# Designing a minibinder for chalcone–flavanone isomerase 1

The target is chalcone–flavanone isomerase 1, a flavonoid biosynthesis enzyme of flowering plants. The site spans a pair of helices, neighbouring loops and a patch of β-strands, and the binder is a helical protein of 92 residues. All structures and effects on binding described here are computed, not measured.

Target sequence: MSSSNACASPSPFPAVTKLHVDSVTFVPSVKSPASSNPLFLGGAGVRGLDIQGKFVIFTVIGVYLEGNAVPSLSVKWKGKTTEELTESIPFFREIVTGAFEKFIKVTMKLPLTGQQYSEKVTENCVAIWKQLGLYTDCEAKAVEKFLEIFKEETFPPGSSILFALSPTGSLTVAFSKDDSIPETGIAVIENKLLAEAVLESIIGKNGVSPGTRLSVAERLSQLMMKNKDEKEVSDHSVEEKLAKEN

Starting binder: MKEQLKIQLEFWESLLKIAEKIEDAESARKLLDFGIDMSGGDPDLKKKYPPEERLKKYEEKKKKLKEKLKTAEERKEFAKKIIEKFRKKIEE

Predicted structure:
């Protein structure tokens, strides 16, 4: 393509709006405890139970992504509607496994002990791995470390559990008693499948937060449309439009 | 120790309060199923079994309890018993 670098400034950081979910505010951009890279708000939602049209909320969840997630996902997925993306298992697998940072903030609306939380999370992760045929001794050791990190912790309402997922397969864990994000984690687990399973257990097909899944699909669909518009202004996109008019 | 007990007490008190306001029995039952699903493990099992075996044992215990407590009212009564047990332990 002509002017391949002149029109494309370094991947601009996505401009997104903040989200308010049940009195919890998710700001548009954060830095995780695991790196200095800014991350944008991919989406947010609740984990809870739908009781005849009224939702009982257990936790509120925000998912943040490194900015390069947008051009990376756009290769296959630009132009898809929110509905198409929300229903797409491959789309969410590309988010979960993609070579970009992810960060998850889980804020408690119901109090939980660390034992309660970590046992449920690892139960979900093991179920994912068994379904995919990916469970090995490495995953078992990662589960043991995960459970140990949480075993004496408590999470009153308003406190948060934080997960930073590196593209190289590290899971950084941090805790916050308020709405802040600490600068460093308290533990790191070097297991790619655990890092991926934690996120998949939230936004995957059978994840605990269909609302977060929908929010991520909606916001990424819109961001890829903007990336599509920028690409259409390039010489390649202009040539394509002119061909159709003739 | 006592902080963990206070959190478990608050968890169950919150769930019971919500469940008692729900008119639909099936909906109240589902909410209290979440309470059972989020029940903490037995520390003795934690010492005896590797993590995946412990998770299997917890799942079996939860399933058995759900089968025993068939109605929303039986589950509410279980929650009241759990709350009373935690209150006693905290007062010790």
């Amino acid at each position: 393509m002509s002017s391949s670098n002149a029109c494309a400034s370094p991947s601009p950081f996505p401009a997104v709006t903040k989200l308010h979910v049940d009195s919890v505010t998710f700001v548009p951009s954060v830095k995780s405890p695991a790196s200095s890279n800014p991350l944008f708000l991919g989406g947010a939602g609740v984990r809870g139970l739908d009781i005849q049209g009224k939702f009982v909320i257990f936790t509120v969840i925000g998912v943040y992504l490194e900015g390069n997630a947008v051009p990376s996902l756009s290769v296959k997925w630009k132009g898809k509607t929110t509905e198409e993306l929300t229903e797409s298992i491959p789309f969410f697998r590309e988010i979960v496994t993609g070579a970009f940072e992810k960060f998850i903030k889980v804020t408690m609306k119901l109090p939980l002990t660390g034992q309660q939380y970590s046992e449920k999370v690892t139960e979900n992760c093991v179920a994912i791995w068994k379904q995919l045929g990916l469970y090995t001794d490495c995953e078992a050791k990662a589960v043991e470390k995960f459970l140990e990190i949480f075993k004496e912790e408590t999470f009153p309402p308003g406190s948060s559990i934080l997960f930073a997922l590196s593209p190289t397969g590290s899971l950084t864990v941090a805790f916050s008693k308020d709405d802040s994000i600490p600068e460093t984690g308290i533990a790191v687990i070097e297991n790619k499948l655990l890092a991926e399973a934690v996120l998949e257990s939230i936004i995957g097909k059978n994840g605990v937060s269909p609302g977060t899944r929908l929010s991520v699909a909606e916001r990424l669909s819109q961001l890829m449309m903007k990336n599509k518009d920028e690409k259409e202004v390039s010489d390649h996109s202009v040539e394509e439009k002119l061909a159709k008019e003739n | 120790m006592k902080e963990q007990l206070k959190i478990q007490l608050e968890f169950w008190e919150s769930l019971l309060k919500i469940a008692e306001k729900i008119e639909d029995a099936e909906s109240a039952r589902k909410l209290l199923d979440f309470g059972i699903d989020m029940s903490g493990g037995d520390p003795d099992l934690k010492k005896k079994y590797p993590p995946e075996e412990r998770l299997k044992k917890y799942e079996e215990k939860k399933k058995k309890l759900k089968e025993k407590l068939k109605t929303a009212e039986e589950r509410k009564e279980f929650a009241k018993k759990i709350i009373e047990k935690f209150r006693k332990k905290i007062e010790e």

Each variant edits the reference, meaning the best binder so far, and is compared with it.

## Contacts with the loops, strands and helices

What happens with Ile7→Ala, where the binder's first helix rests against the target's Pro111, Leu112, Thr113, Thr154 and Pro156? The modelled interaction gets much weaker, so the starting design remains the reference. Alanine reaches only Thr154, and a new hydrogen bond from binder Gln4 to the backbone of target Glu152 does not compensate. Isoleucine probably fills a space between the target's loops that a methyl group leaves empty.

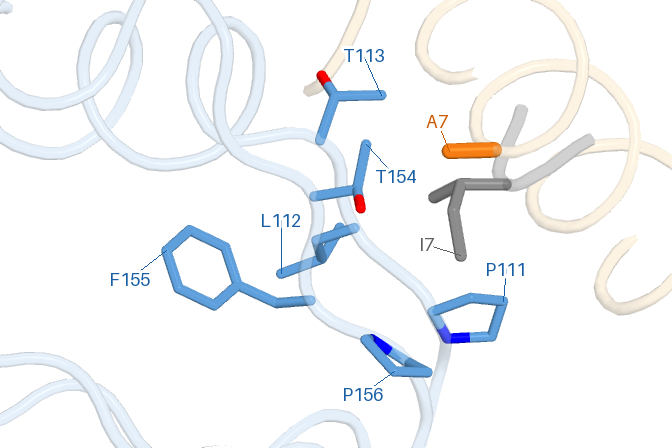
Ile7→Ala near target Pro111, Leu112, Thr154 and Pro156, with the old side chain gray, the new one orange and target residues blue. Throughout, dashed lines are the polar contacts of just the one model drawn; the text follows the consensus of the predictions, so the two can differ.

How does Leu31→Thr/Lys46→His fare, given that Leu31 in helix 2 touches the target's Leu49 and Phe58, while Lys46 in helix 3 has no steady partner? Predicted binding is about the same, and the reference stays. Thr31 only grazes target Leu49 and Ile51, His46 finds no partner either, and binder Asp24 leaves target Gln52. Leucine's contact with the strands may contribute little.

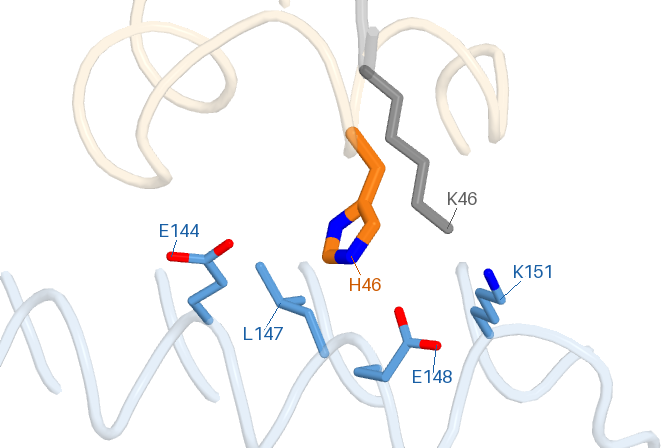
Lys46→His with target Glu144, Leu147, Glu148 and Lys151.

What does Glu52→Leu do in helix 4, where the glutamate lies against the target's Tyr135? The modelled interaction strengthens, and this variant becomes the reference. Leucine keeps Tyr135 and adds target Ala140 and Val143, nonpolar surfaces that plausibly suit it better than they suit a charged group.

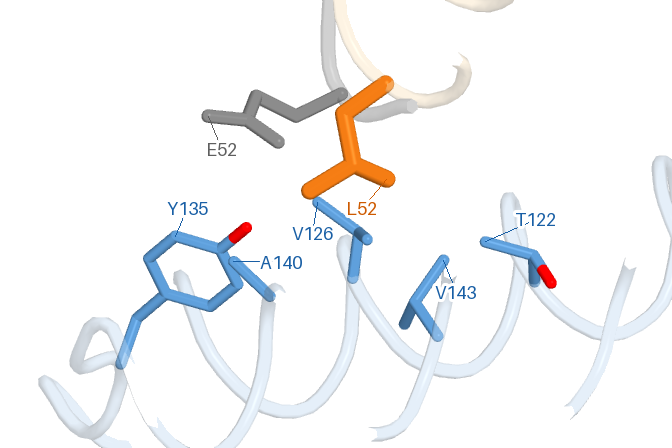
Glu52→Leu with target Tyr135, Ala140 and Val143.

## Along helix 1

What follows from Glu10→Thr/Ser14→Asp, when Glu10 meets the target's Pro111 and Ser14 just brushes its Leu110? There is little change in the modelled interaction, and the edits are dropped. Thr10 still meets Pro111, and Asp14 sits more closely against Leu110. These small polar side chains seem to be tolerated without adding much.

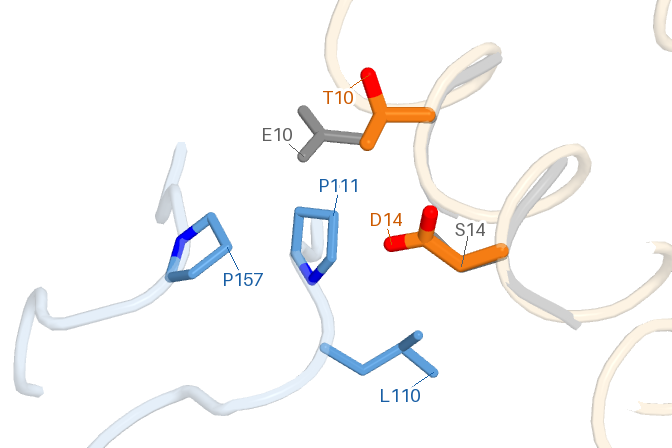
Glu10→Thr/Ser14→Asp with target Leu110, Pro111 and Pro157.

And Phe11→Val/Leu15→Ile, where Phe11 leans on the target's Leu112 and Leu15 lightly touches its Leu110? Predicted binding weakens sharply, and the reference stands. The binder can no longer be placed with confidence, so its new contacts are unknown. Losing the ring may leave a cavity, and two β-branched residues may unsettle the helix, but the edits cannot be separated.

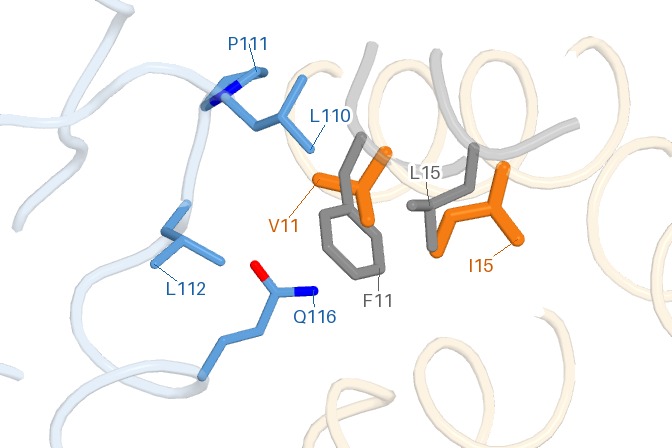
Phe11→Val/Leu15→Ile with target Leu110, Leu112 and Gln116.

Does Ile18→Trp matter, at a position touching the target's Val56? The modelled interaction holds level, so isoleucine stays. Tryptophan keeps Val56 and also reaches target Lys54, while binder Glu59 gains a contact with target Glu123. There appears to be room for a large ring here, but little reward.

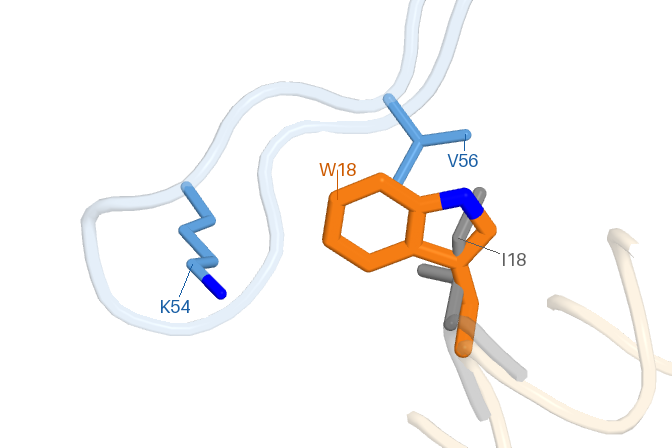
Ile18→Trp with target Lys54 and Val56.

## The target's helices and the loop around Leu110

What comes of Leu55→Phe/Glu59→Lys in helix 4, where Leu55 touches the target's Glu119 and Thr122 and Glu59 has no steady contact? The modelled interaction gets stronger, and both edits join Leu52 in the new reference. Phe55 spreads across target Thr122, Glu123, Val126 and Val143, and Lys59 skims Glu123. Binder Arg54 gains a salt bridge to target Glu144, and binder Pro51 meets Val143 as Leu52 leaves it. The ring may fill the space between the target's helices while lysine removes a negative charge near Glu123; either could be responsible.

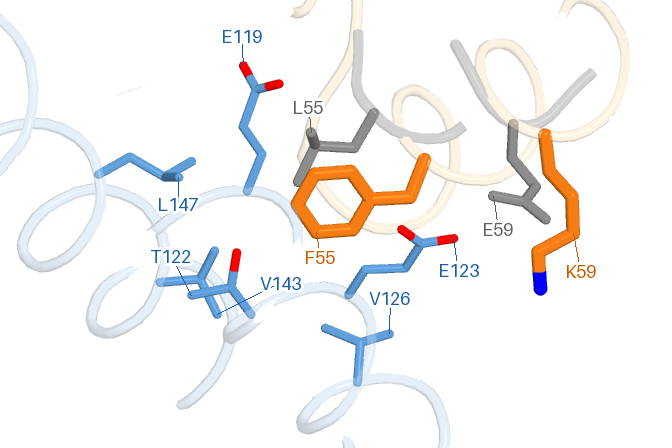
Leu55→Phe/Glu59→Lys with target Thr122, Glu123, Val126 and Val143.

What about Ile7→Phe/Glu10→Asp, with Ile7 seated between the target's loops and Glu10 beside its Pro111? The result is a weaker modelled interaction, and neither edit is kept. Asp10 retains Pro111, while Phe7 gains target Phe155 but loses Leu112 and Thr113. Binder Leu15 and Phe34, which touch target Leu110 in the reference, also lose that contact. The flat ring may fit less well than isoleucine, though aspartate could contribute.

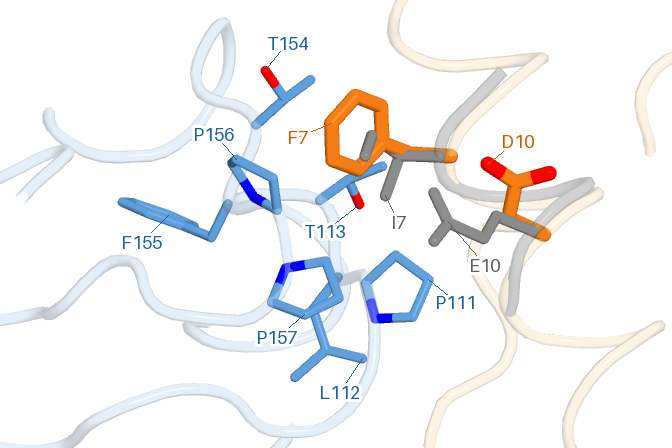
Ile7→Phe/Glu10→Asp with target Pro111, Leu112, Thr113 and Phe155.

How does the complex respond to Ser27→Arg/Phe55→Thr, when Ser27 in helix 2 touches the target's Ile51 and Phe55 lies across its helices? The modelled interaction becomes far weaker, leaving the reference in place. Arg27 hydrogen-bonds to the backbone of Ile51 and reaches target Gln52, but Thr55 keeps only target Glu123. Binder Phe11, Leu15 and Phe34 all leave target Leu110. Lost packing at position 55 is a likely cause, although arginine may also shift the binder.

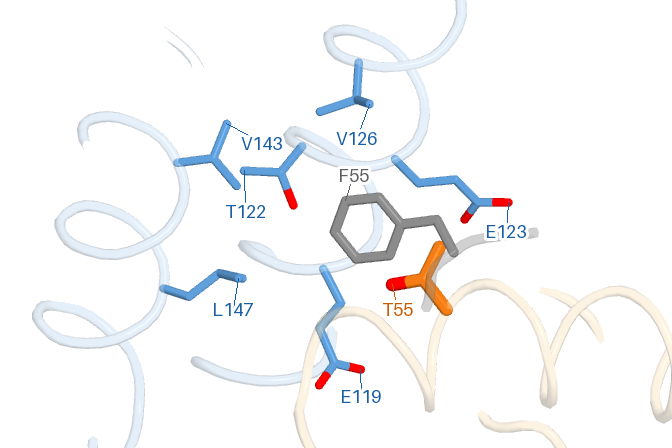
Phe55→Thr with target Thr122, Glu123, Val126 and Val143.

What is the effect of Leu15→Phe/Phe34→Trp, where both original residues touch the target's Leu110 and Phe34 also meets its Phe58? Predicted binding weakens, and the pair is set aside. Phe15 now spans Phe58 and Leu110, but Trp34 and binder Phe11 lose Leu110. The salt bridge from binder Arg54 to target Glu144 goes too. Enlarging both residues may crowd this hydrophobic cluster.

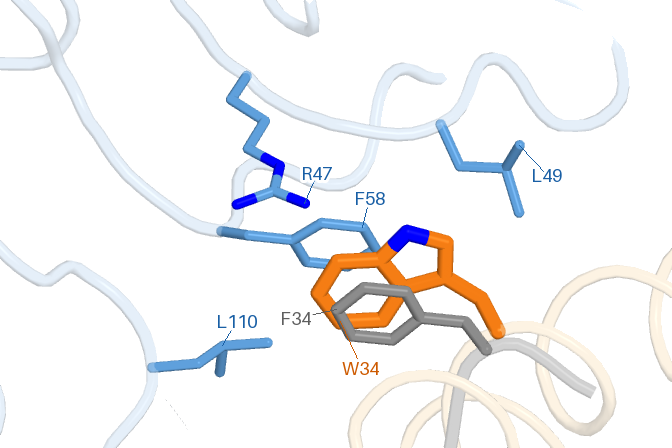
Phe34→Trp with target Leu49, Phe58 and Leu110.

Where does Arg54→Met/Tyr58→Arg lead, given Arg54's salt bridge to the target's Glu144 and Tyr58's faint contact with its Glu119? The modelled interaction is essentially unchanged, as is the choice of reference. Met54 merely brushes target Leu147, while Arg58 pairs with Glu119, which loses its hydrogen bond to the backbone of binder Gly41. Trading one salt bridge for another may roughly balance out.

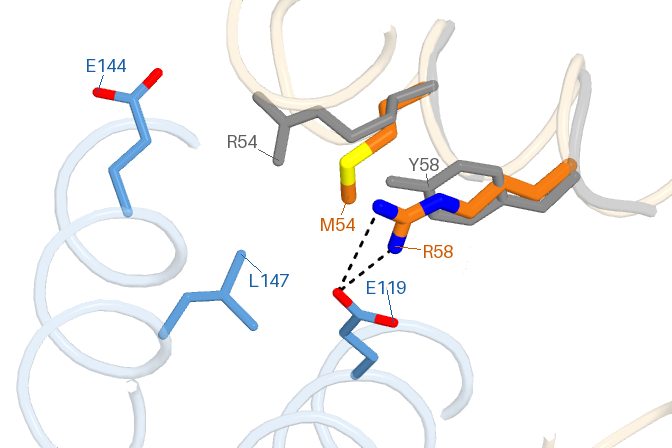
Arg54→Met/Tyr58→Arg with target Glu119, Glu144 and Leu147.

## The loop margins and the face of helix 4

What does Glu3→Leu/Gln4→Tyr bring, when both original residues touch the target's Thr154 and Gln4 also meets its Glu152? The modelled interaction gets weaker, so the reference is retained. Both new residues keep Thr154, and Tyr4 trades Glu152 for target Thr113 and a hydrogen bond to target Gln115. Binder Phe11, Leu15 and Phe34 lose target Leu110, suggesting that the new contacts pull the binder off its seat.

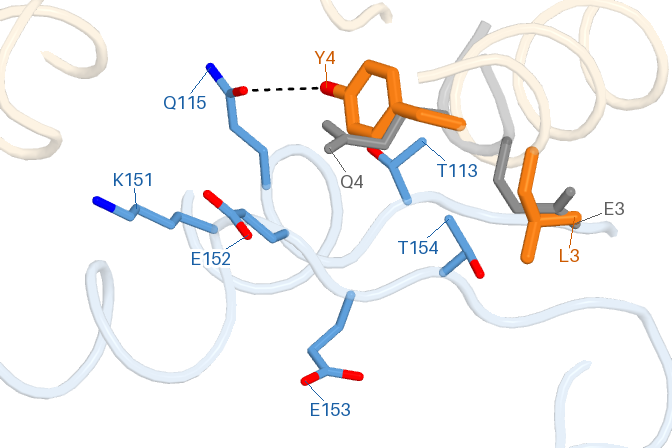
Glu3→Leu/Gln4→Tyr with target Thr113, Gln115, Glu152 and Thr154.

And Glu10→Phe alone, beside the target's Pro111? Predicted binding is weaker, and glutamate stays. The ring touches target Pro111 and Pro157, but binder Leu15 and Phe34 lose target Leu110, and binder Gly41 loses its hydrogen bond to target Glu119. Aromatic rings often sit well on prolines, yet this one may displace the binder.

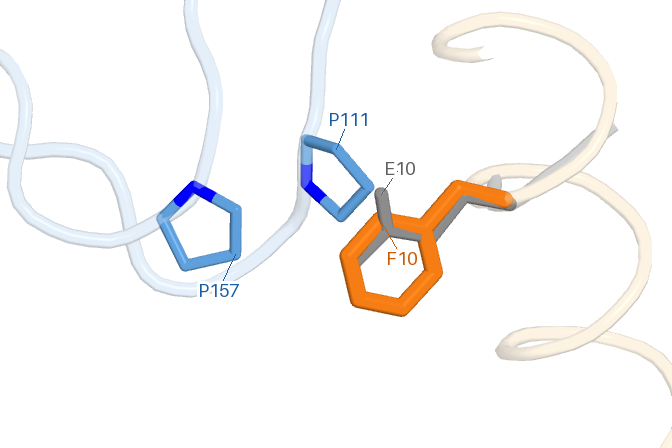
Glu10→Phe with target Pro111 and Pro157.

How does Ile7→Tyr/Tyr58→Lys turn out, with Ile7 between the target's loops and Tyr58 grazing its Glu119? The modelled interaction weakens greatly, and neither edit carries forward. Lys58 forms a salt bridge with Glu119, but Tyr7, like Phe7, gives up target Leu112 and Thr113 and gains Phe155. Binder Gln4 and Gln8 also lose their loop contacts. Since a positive charge at 58 was tolerated earlier, tyrosine is the likelier cause.

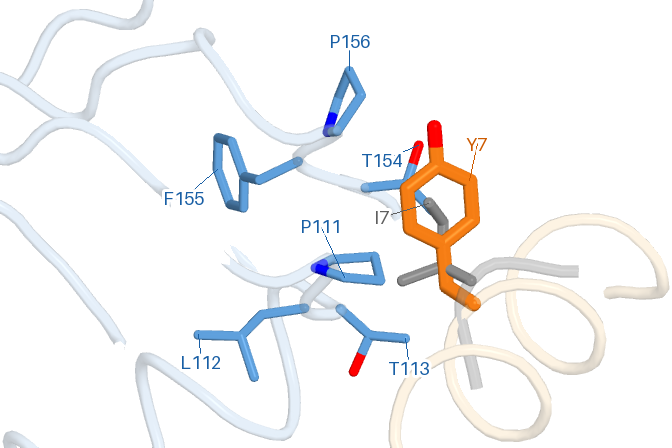
Ile7→Tyr with target Leu112, Thr113, Phe155 and Pro156.

What happens with Leu52→Glu/Lys62→Arg, now that Leu52 touches the target's Val126 and Tyr135 and Lys62 has no steady partner? A stronger modelled interaction makes this variant the reference. Glu52 forms a salt bridge with target Lys130, and Arg62 forms one with target Glu123, despite lying near the like-charged target Lys120. The backbone of binder Asp37 gains a hydrogen bond to Lys120, while binder Met38 loses its hydrogen bond and Arg54 its salt bridge. Leucine was favored over glutamate earlier, so either the reshaped helix 4 face now suits glutamate or arginine supplies the gain.

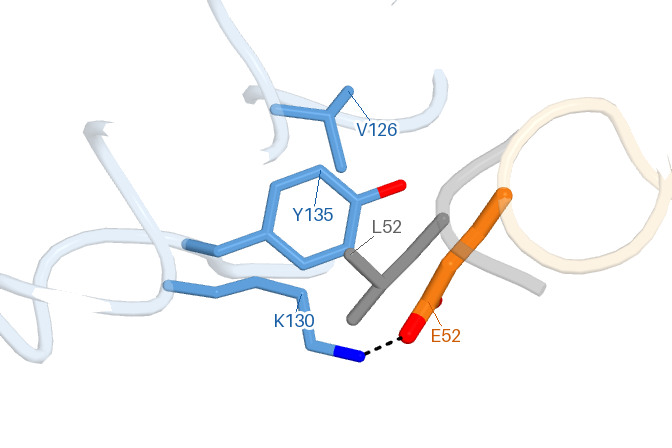
Leu52→Glu with target Val126, Lys130 and Tyr135.

Does Ser14→Ala make a difference, where serine lightly touches the target's Leu110 and Pro111? The modelled interaction stays about level, and serine is kept. Alanine only skims Leu110. As with aspartate earlier, this position seems to carry little of the interface.

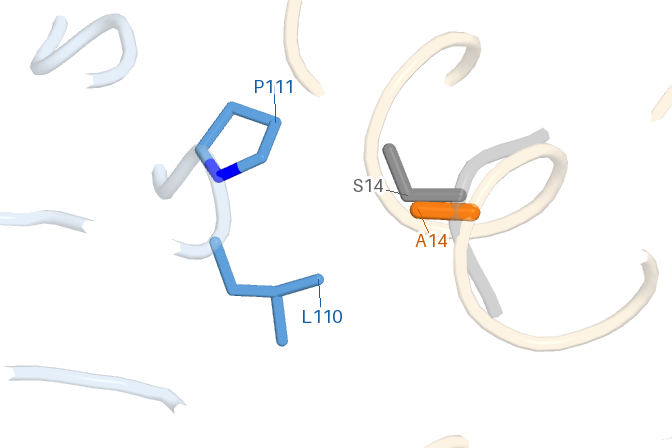
Ser14→Ala with target Leu110 and Pro111.

## What this target wants

The best design carries Leu55→Phe/Glu59→Lys/Lys62→Arg, with position 52 back at its original glutamate. Its modelled interaction is much stronger than the starting design's, and its interface is predicted with confidence.

Final binder: MKEQLKIQLEFWESLLKIAEKIEDAESARKLLDFGIDMSGGDPDLKKKYPPEERFKKYKEKRKKLKEKLKTAEERKEFAKKIIEKFRKKIEE

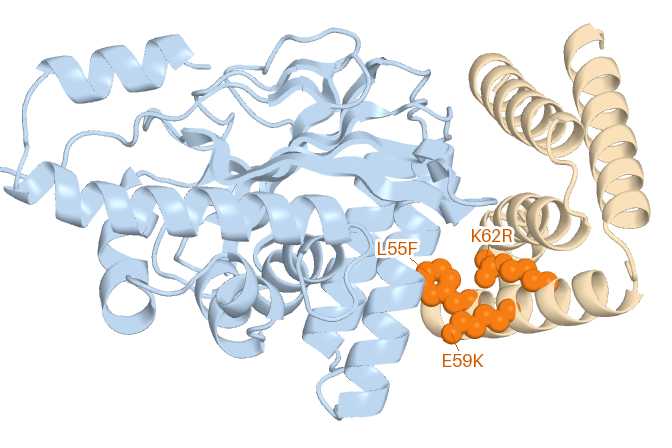
The final complex, with the target pale blue, the binder pale orange and side chains that differ from the start shown as orange spheres.

The predictions favor a closely fitted hydrophobic contact with the target's loops. Binder position 7 does best with branched, aliphatic isoleucine, and Phe11, Leu15 and Phe34 together cover target Leu110 and Leu112. Against the target's helices, the predictions favor a large nonpolar side chain at binder position 55 and positive charges at 59 and 62 facing target Glu123, though these were only tested in paired edits. Position 52 can take leucine against target Tyr135 or glutamate paired with target Lys130, depending on its neighbours. Binder positions 14, 18 and 31 appear more forgiving.

The predictions argue against alanine or an aromatic ring at binder position 7, phenylalanine at 10, and the paired edits tried at 3 and 4, 11 and 15, 15 and 34, and 27 and 55. Above all, they disfavor new contacts that cost the binder its hold on target Leu110.